# An antibody against a bacterial heme-binding protein

A protein surface of helices and exposed loops, mixing acidic, basic and nonpolar side chains, poses a problem of placement. A binder must repay the cost of stripping water from charged groups while fitting the greasy patches between them. Here the target is a bacterial heme-binding protein and the binder is an antibody Fv. Every structure and outcome below is computed, with none measured.

Target sequence: MLELHSLGLEEAMQAIAAGEAAAARLGLPMAFAVADVSAELIAATRMDGGHPRLLRHSIRKAYTSATMCRNTLWFRRDLEDRLGNLEQWGDPELTTLPGGLVVRSDRGFVGAVGASGGGDKDEEVAHIMVRAMGFEPLIDPRGPAGPES

Starting design: VH: DVQLQESGPSLVKPSQTLSLTCSVTGDSRTFVYWSWIRKFPGNRLEYMGFVDSNGRTYYNPSLKSRISITRDTSKNQYYLDLNSVTTEDTATYYCANGQLTYWGQGTLVTVSA VL: DIVLTQSPATLSVTPGNSVSLSCRASQSISSFLHWYQQKSHESPRLLIKYADELDSGIPSRFSGSGSGTDFTLSINSVETEDFGMYFCQQFYDAPFTFGGGTKLEIK

Folding the sequences together gives this model.
Amino acid sequence: MLELHSLGLEEAMQAIAAGEAAAARLGLPMAFAVADVSAELIAATRMDGGHPRLLRHSIRKAYTSATMCRNTLWFRRDLEDRLGNLEQWGDPELTTLPGGLVVRSDRGFVGAVGASGGGDKDEEVAHIMVRAMGFEPLIDPRGPAGPES
Amino acid sequence: DVQLQESGPSLVKPSQTLSLTCSVTGDSRTFVYWSWIRKFPGNRLEYMGFVDSNGRTYYNPSLKSRISITRDTSKNQYYLDLNSVTTEDTATYYCANGQLTYWGQGTLVTVSA
Amino acid sequence: DIVLTQSPATLSVTPGNSVSLSCRASQSISSFLHWYQQKSHESPRLLIKYADELDSGIPSRFSGSGSGTDFTLSINSVETEDFGMYFCQQFYDAPFTFGGGTKLEIK
């Protein structure tokens, strides 16, 4: 019997509200997305003044992080190191842009978030979104000197 | 709230394995990384590594294959093993969560003959 | 590894005066920097999260600023309990690294 733990609408709306507040403090119109444990979209928003592509990017970041079970920065590095190139995966919804974060609990993977429109601040805003749901944001364990088997 | 507490020997001989336990009490349901840090004499701090909720590990390259971090979820404990220690491994050892926002009180481990 | 350089190494101050402590990163770390206070025989105490977010229970005389490579911890009207070591720490990329510390001491 399979038991799943997932983000729901309540968590998604908490994350989005925090992302919008962070974007307002930065003075940047941004877009946000939250995906569940199955990589299905729960909610997505775009602030007024944000280019429509920002919403698409946020959705793809959340989708990628949930589907690949890793932050979009990890996915980019893993492609460079060992997973081949993006074309080989054959999924046009995958992205390597920063700002997609997995969400995990002590019970394992529960979903993902995505943030776009902040440039270098996308990652920071995505961290704020994860913390707002009450979870610890994951740091890439395979940074420049990542683990070897 | 959440509390972390280190335990283990305070004295280890060179070439032996340093083994420490971190016990976690309180509500740690949001923790996903469990980290070890050490502070050398002279106030230098070094991040040693972590274990995550899936059992995956990250180890600082400076420690290479000498380090092992493991977790027992049934006891809400995690462990540091540091092999082949030298006097240069004398330090205060701390356990912490992944964002280093919660720290244990630390335990001094001296490596000497 | 990302190197964090703290300056000055020692800062002597008369209580009541204000001070600023510097932390400089060898590459951009966005705002992924924490500030800690450590007094003798104690564990590090988190002061500032994410460069500028005051941790719960920390007096408002502490503040943080900066992004990218240059970060500042400010203490307005230093009190006697503020003397001790101060460390910055980056969590942008592993391994996480710490600055060498600034000792705040009574003048």
């Amino acid at each position: 019997m399979l038991e799943l733990h997932s983000l729901g609408l309540e968590e998604a709306m908490q994350a989005i509200a925090a992302g919008e507040a962070a974007a307002a403090r930065l003075g940047l119109p941004m877009a946000f997305a939250v995906a569940d444990v199955s990589a299905e979209l729960i909610a997505a928003t775009r602030m007024d003044g944000g280019h429509p592509r920002l919403l698409r990017h946020s959705i793809r970041k959340a989708y990628t992080s949930a589907t690949m079970c890793r932050n979009t920065l990890w996915f980019r590095r893993d492609l460079e190191d060992r997973l081949g190139n993006l074309e080989q995966w054959g999924d046009p919804e995958l992205t390597t842009l920063p700002g997609g974060l997995v969400v995990r609990s002590d019970r394992g993977f529960v979903g993902a978030v995505g943030a776009s429109g902040g440039g270098d601040k996308d990652e920071e805003v995505a961290h704020i979104m994860v913390r707002a749901m009450g979870f610890e944001p994951l740091i890439d364990p395979r940074g420049p000197a990542g683990p070897e088997s | 709230d959440v509390q972390l507490q280190e335990s283990g020997p305070s004295l280890v001989k060179p070439s032996q394995t340093l083994s420490l336990t971190c016990s976690v009490t309180g509500d740690s349901r949001t923790f996903v990384y469990w980290s070890w840090i050490r502070k050398f004499p002279g106030n230098r701090l070094e991040y040693m590594g972590f274990v995550d909720s899936n059992g995956r590990t990250y180890y600082n390259p400076s420690l290479k294959s000498r380090i092992s971090i493991t977790r027992d979820t049934s006891k809400n404990q995690y462990y540091l093993d540091l092999n082949s220690v030298t006097t240069e491994d004398t330090a205060t050892y701390y356990c912490a969560n992944g964002q280093l926002t919660y720290w244990g009180q630390g335990t001094l481990v001296t490596v000497s003959a | 590894d990302i190197v964090l350089t703290q300056s000055p190494a020692t800062l002597s101050v008369t209580p009541g005066n204000s001070v600023s402590l510097s932390c400089r990163a060898s590459q951009s770390i966005s705002s992924f920097l924490h500030w800690y206070q450590q007094k003798s025989h104690e564990s590090p105490r988190l002061l500032i999260k994410y460069a500028d977010e005051l941790d719960s229970g920390i007096p408002s005389r502490f503040s943080g600023s900066g992004s990218g490579t240059d970060f500042t911890l400010s203490i307005n009207s230093v009190e006697t309990e503020d003397f001790g070591m101060y460390f910055c720490q980056q969590f942008y990329d592993a391994p996480f690294t710490f600055g060498g510390g600034t000792k705040l001491e009574i003048k």

Numbering runs sequentially along each chain and follows no antibody scheme. The start, which has no reliable modelled pose, is the first working design.

## The first and second loops of each chain

Trial 1 changes light-chain F to L at position 32 and Y to S at position 50, neither with known contacts. Predicted affinity falls. The variant also lacks a reliable pose, so no contacts explain the loss.

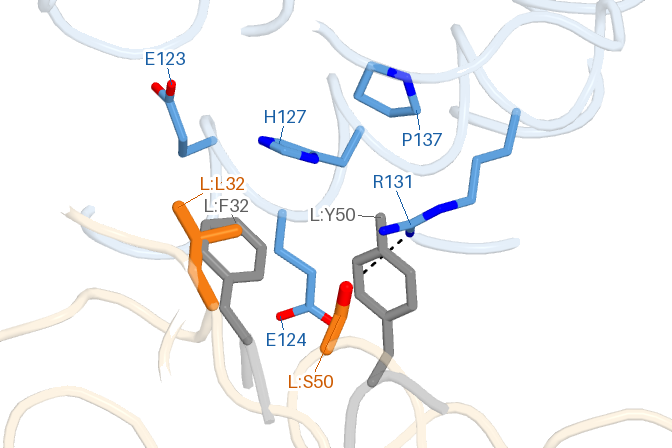
Light-chain F to L at 32 and Y to S at 50 near target E123, E124, H127 and R131, with old side chains gray, new ones orange and target residues blue. Each close-up shows one of several predicted models, with close polar atoms joined by dashes; some don't hold up in repeat predictions, and the text doesn't count them.

Trial 2 makes three heavy-chain mutations: Y to H at position 33, D to S at 52 and R to K at 56. The set is predicted to be damaging. Placement remains uncertain, leaving the cause open.

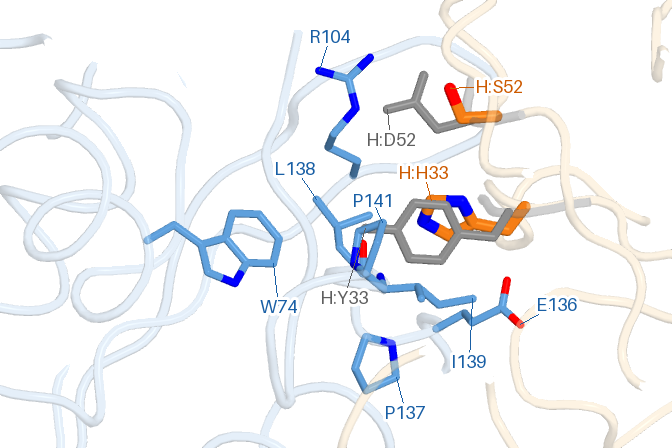
Heavy-chain Y to H at 33 and D to S at 52, with target R104, L138 and I139.

Trial 3 combines heavy-chain Y to F at position 33 with light-chain Y to N at 50. Predicted affinity drops, again without a pose to interpret.

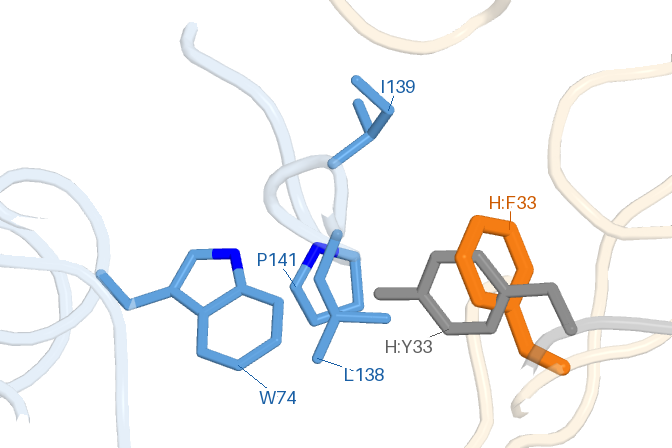
Heavy-chain Y to F at 33, with target W74, L138, I139 and P141.

## CDR-H2 and the light-chain loops

Trial 4 changes heavy-chain N to D at position 54 and light-chain Y to R at 92, both still without defined partners. The pair is predicted to be strongly advantageous and enters the working design. A credible pose appears, with salt bridges from heavy-chain D54 to target R104 and from light-chain R92 to target E123. Complementary charges on both chains probably fix the orientation, though neither mutation is tested alone.

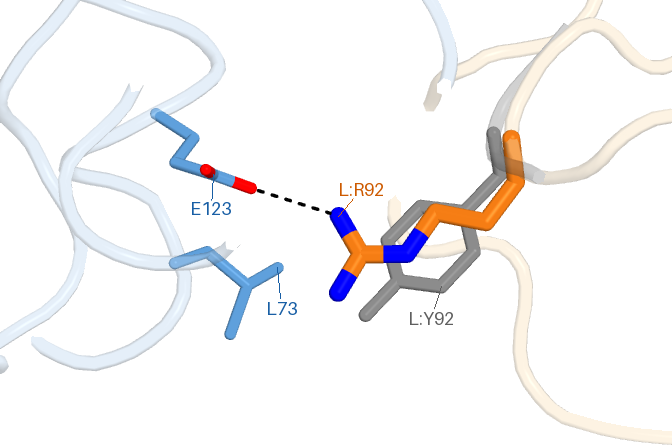
Light-chain Y to R at 92, with target L73 and E123.

Trial 5 changes heavy-chain D to S at position 54, the partner of target R104. It adds light-chain S to F at 30, which grazes target D120, and F to N at 96, which rests on target I139. Predicted affinity falls sharply and the pose dissolves. Losing a charge and a nonpolar contact may explain this, as may the added bulk.

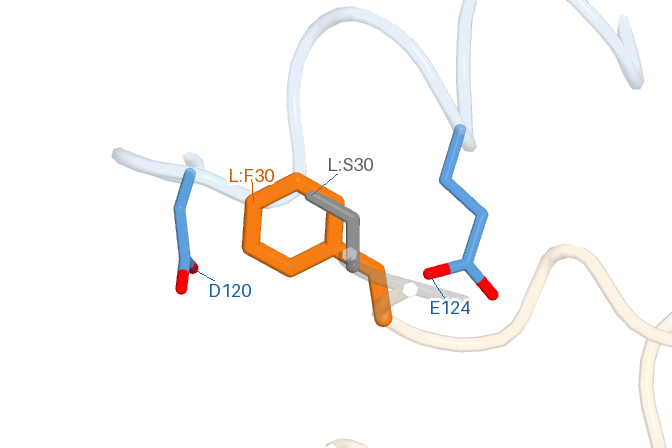
Light-chain S to F at 30, with target D120 and E124.

Trial 6 replaces both salt-bridging residues, through heavy-chain D to F at position 54 and light-chain R to Y at 92. Light-chain F to G at 91 also removes a ring lying against target I139. The combination is predicted to be severely damaging. No dependable pose survives, consistent with a need for the charges, although glycine could also loosen the loop.

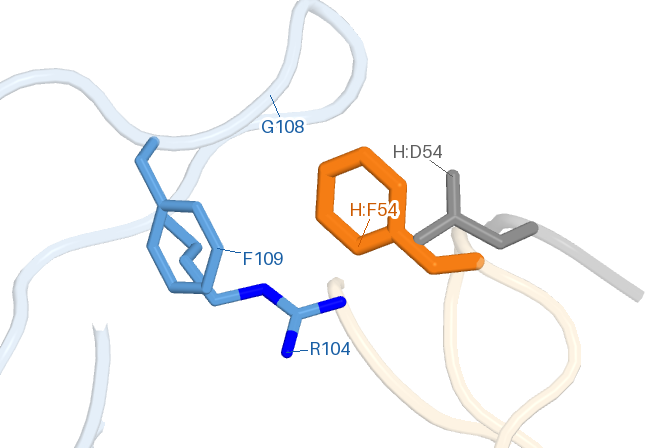
Heavy-chain D to F at 54, with target R104, G108 and F109.

## The target's long loop and neighboring helix

Trial 7 changes heavy-chain Y to N at position 33, where tyrosine contacts target L138 and P144 and hydrogen-bonds to the I139 backbone. It also makes heavy-chain N to R at 97, marginally touching target E136, and light-chain F to L at 91, beside target I139. Predicted affinity falls steeply, and placement becomes uncertain. Smaller side chains may leave gaps, or arginine may not fit despite the nearby acid.

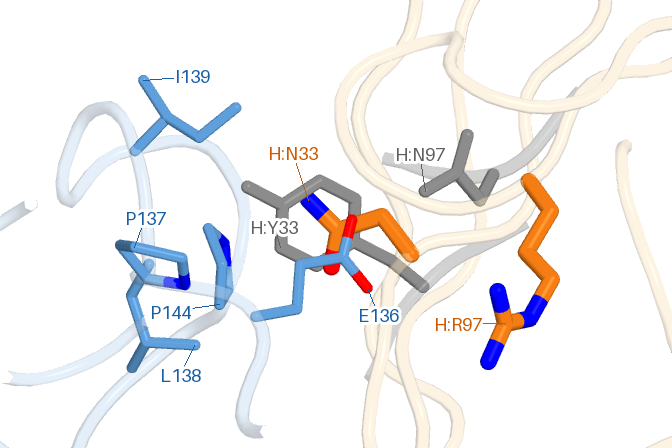
Heavy-chain Y to N at 33 and N to R at 97, laid onto the earlier pose, with target E136, L138, I139 and P144.

Trial 8 makes heavy-chain D to Y at position 52, another salt-bridge partner of target R104, and light-chain Y to H at 50. That tyrosine hydrogen-bonds to target H127 and lies against H127 and R131. The prediction is heavily damaging, with no settled pose. Tyrosine cannot supply the acid's charge, and histidine may be too short to span the helix.

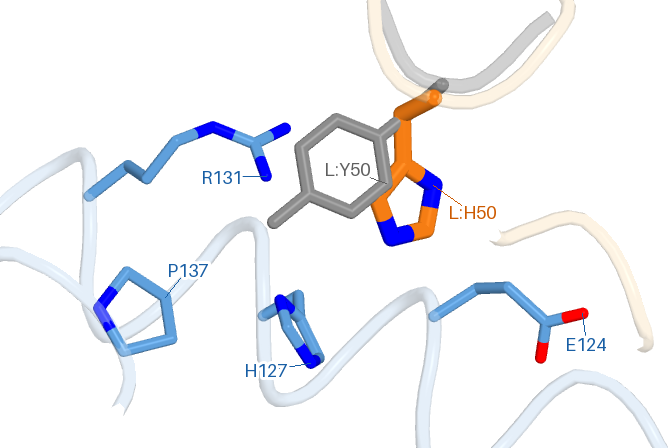
Light-chain Y to H at 50, with target H127, R131 and P137.

Trial 9 changes heavy-chain Y to L at position 33, on the target's L138 loop, and light-chain S to I at 31, which hydrogen-bonds to target E124. Predicted affinity falls. Heavy-chain L33 only brushes target E136, light-chain I31 merely rests on E124, and light-chain F32 loses target E123. Neither new side chain can hydrogen-bond, a plausible cause.

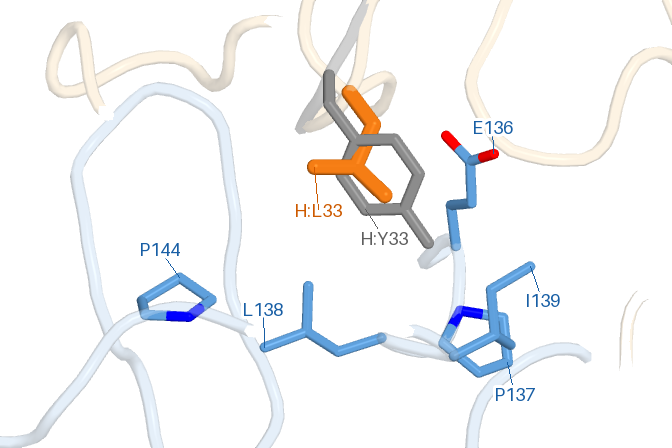
Heavy-chain Y to L at 33, with target E136, L138, I139 and P144.

Trial 10 pairs heavy-chain S to D at position 53, loosely near target R104, S105 and D106, with light-chain R to T at 92, the partner of target E123. This is predicted to be damaging. Heavy-chain D53 bridges to R104, but light-chain T92 finds no lasting contact and the pose shifts. Heavy-chain F50 gains target P141, and heavy-chain R56 pairs with target D78 while approaching the like-charged R82. Light-chain S31 and F32 lose E124 and E123, suggesting that extra charge at R104 cannot replace a hold on the helix.

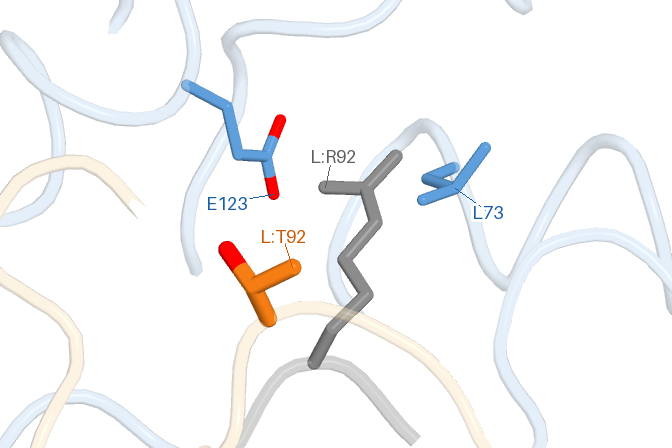
Light-chain R to T at 92, with target L73 and E123.

Trial 11 changes heavy-chain V to T at position 32 and light-chain Y to N at 50. The valine contacts target R104 and S105 and hydrogen-bonds through its backbone to E136, while the tyrosine covers target H127 and R131. A large fall in predicted affinity follows, and the pose is lost. Threonine keeps valine's shape, making the missing ring a likely but unproven cause.

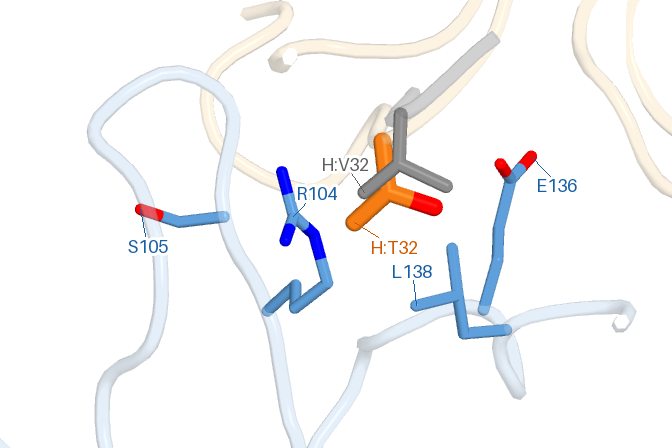
Heavy-chain V to T at 32, with target R104, S105, E136 and L138.

## Around target E136 and I139

Trial 12 makes heavy-chain R to K at position 56, which skims target A145 to P147, and Q to M at 99. The glutamine contacts target E136 and I139 and hydrogen-bonds to the P137 backbone. The pair is predicted to be advantageous and is carried forward. Heavy-chain K56 only grazes target R104, whereas M99 lies against target E136 and P137 and bonds to E136 through its backbone. Heavy-chain S53 and N97 gain contacts, while light-chain S31 and F91 lose packing. Methionine may suit the proline's nonpolar ring, but its effect is not isolated.

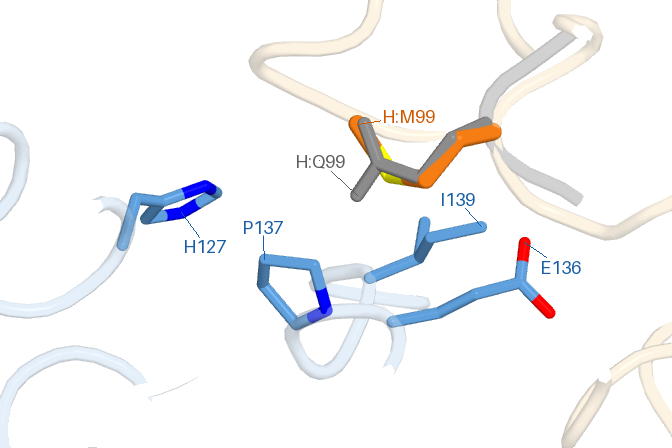
Heavy-chain Q to M at 99, with target E136, P137 and I139.

Trial 13 changes heavy-chain Y to Q at position 33, now against target E136 and L138, with a backbone bond to E136. It adds heavy-chain Y to F at 58 and light-chain A to M at 94. Both old residues touch target P141, and the alanine shares a backbone hydrogen bond with D140. Predicted affinity rises greatly, and all three join the working design.

Heavy-chain Q33 contacts target L138 and I139 and hydrogen-bonds to the I139 backbone. Heavy-chain F58 meets target G143, and light-chain M94 covers I139. Heavy-chain T30 and F31 gain contacts along target G134 to E136, while V32 and S53 lose hydrogen bonds. Glutamine may combine reach and polarity in a way that H, F, N and L do not, though each was tried alongside other mutations.

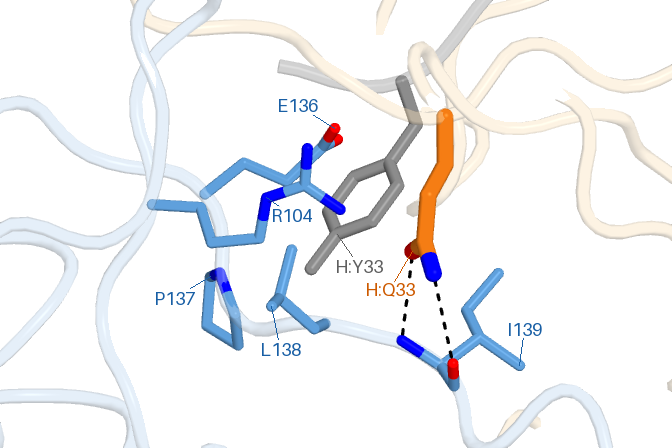
Heavy-chain Y to Q at 33, with target E136, L138 and I139.

Trial 14 changes heavy-chain D to R at position 52, the partner of target R104, and N to K at 97, which hydrogen-bonds to target E136. It includes light-chain Y to N at 50, over target H127 and R131. The set is predicted to be very damaging, and no reliable pose remains. Repulsion from R104 is a reasonable suspect, as is the lost ring.

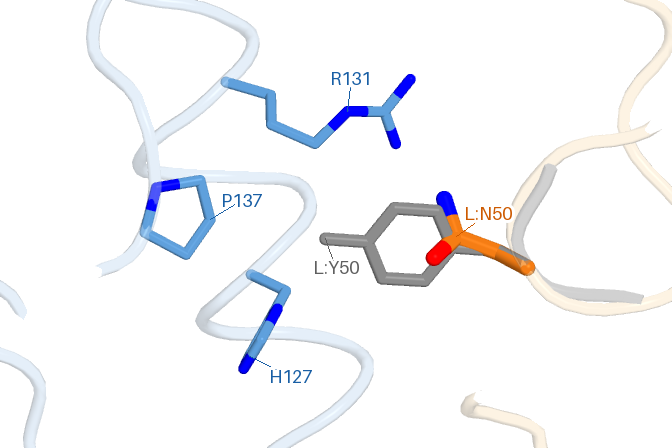
Light-chain Y to N at 50, laid onto the earlier pose, with target H127, R131 and P137.

## What the site asks of a binder

The best design comes from trial 13 and retains the mutations of trials 4 and 12. Its modelled interface is well defined, and its predicted affinity far exceeds that of the start.

Final design: VH: DVQLQESGPSLVKPSQTLSLTCSVTGDSRTFVQWSWIRKFPGNRLEYMGFVDSDGKTFYNPSLKSRISITRDTSKNQYYLDLNSVTTEDTATYYCANGMLTYWGQGTLVTVSA VL: DIVLTQSPATLSVTPGNSVSLSCRASQSISSFLHWYQQKSHESPRLLIKYADELDSGIPSRFSGSGSGTDFTLSINSVETEDFGMYFCQQFRDMPFTFGGGTKLEIK

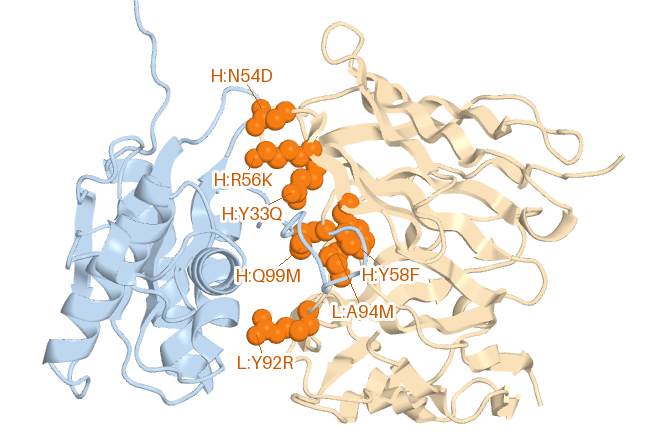
The final complex, with the target pale blue, the binder pale orange and side chains that differ from the start as orange spheres.

The predictions favor matched charges: acids at heavy-chain 52 and 54 for target R104, and arginine at light-chain 92 for target E123. Light-chain E53 and D93 add bridges to target R131 and R77.

Along the helix they favor aromatic light-chain F32 and Y50, with S31 hydrogen-bonding to target E124. The long loop suits nonpolar cover, from heavy-chain F50 and light-chain M94 and F96 at target I139, and from heavy-chain M99 at P137. Neutral amides at heavy-chain 33 and 97 supply hydrogen bonds.

Although mutations are always tested in groups, the predictions argue against removing or reversing the bridging charges, shrinking light-chain Y50, or placing a long basic side chain at heavy-chain 97.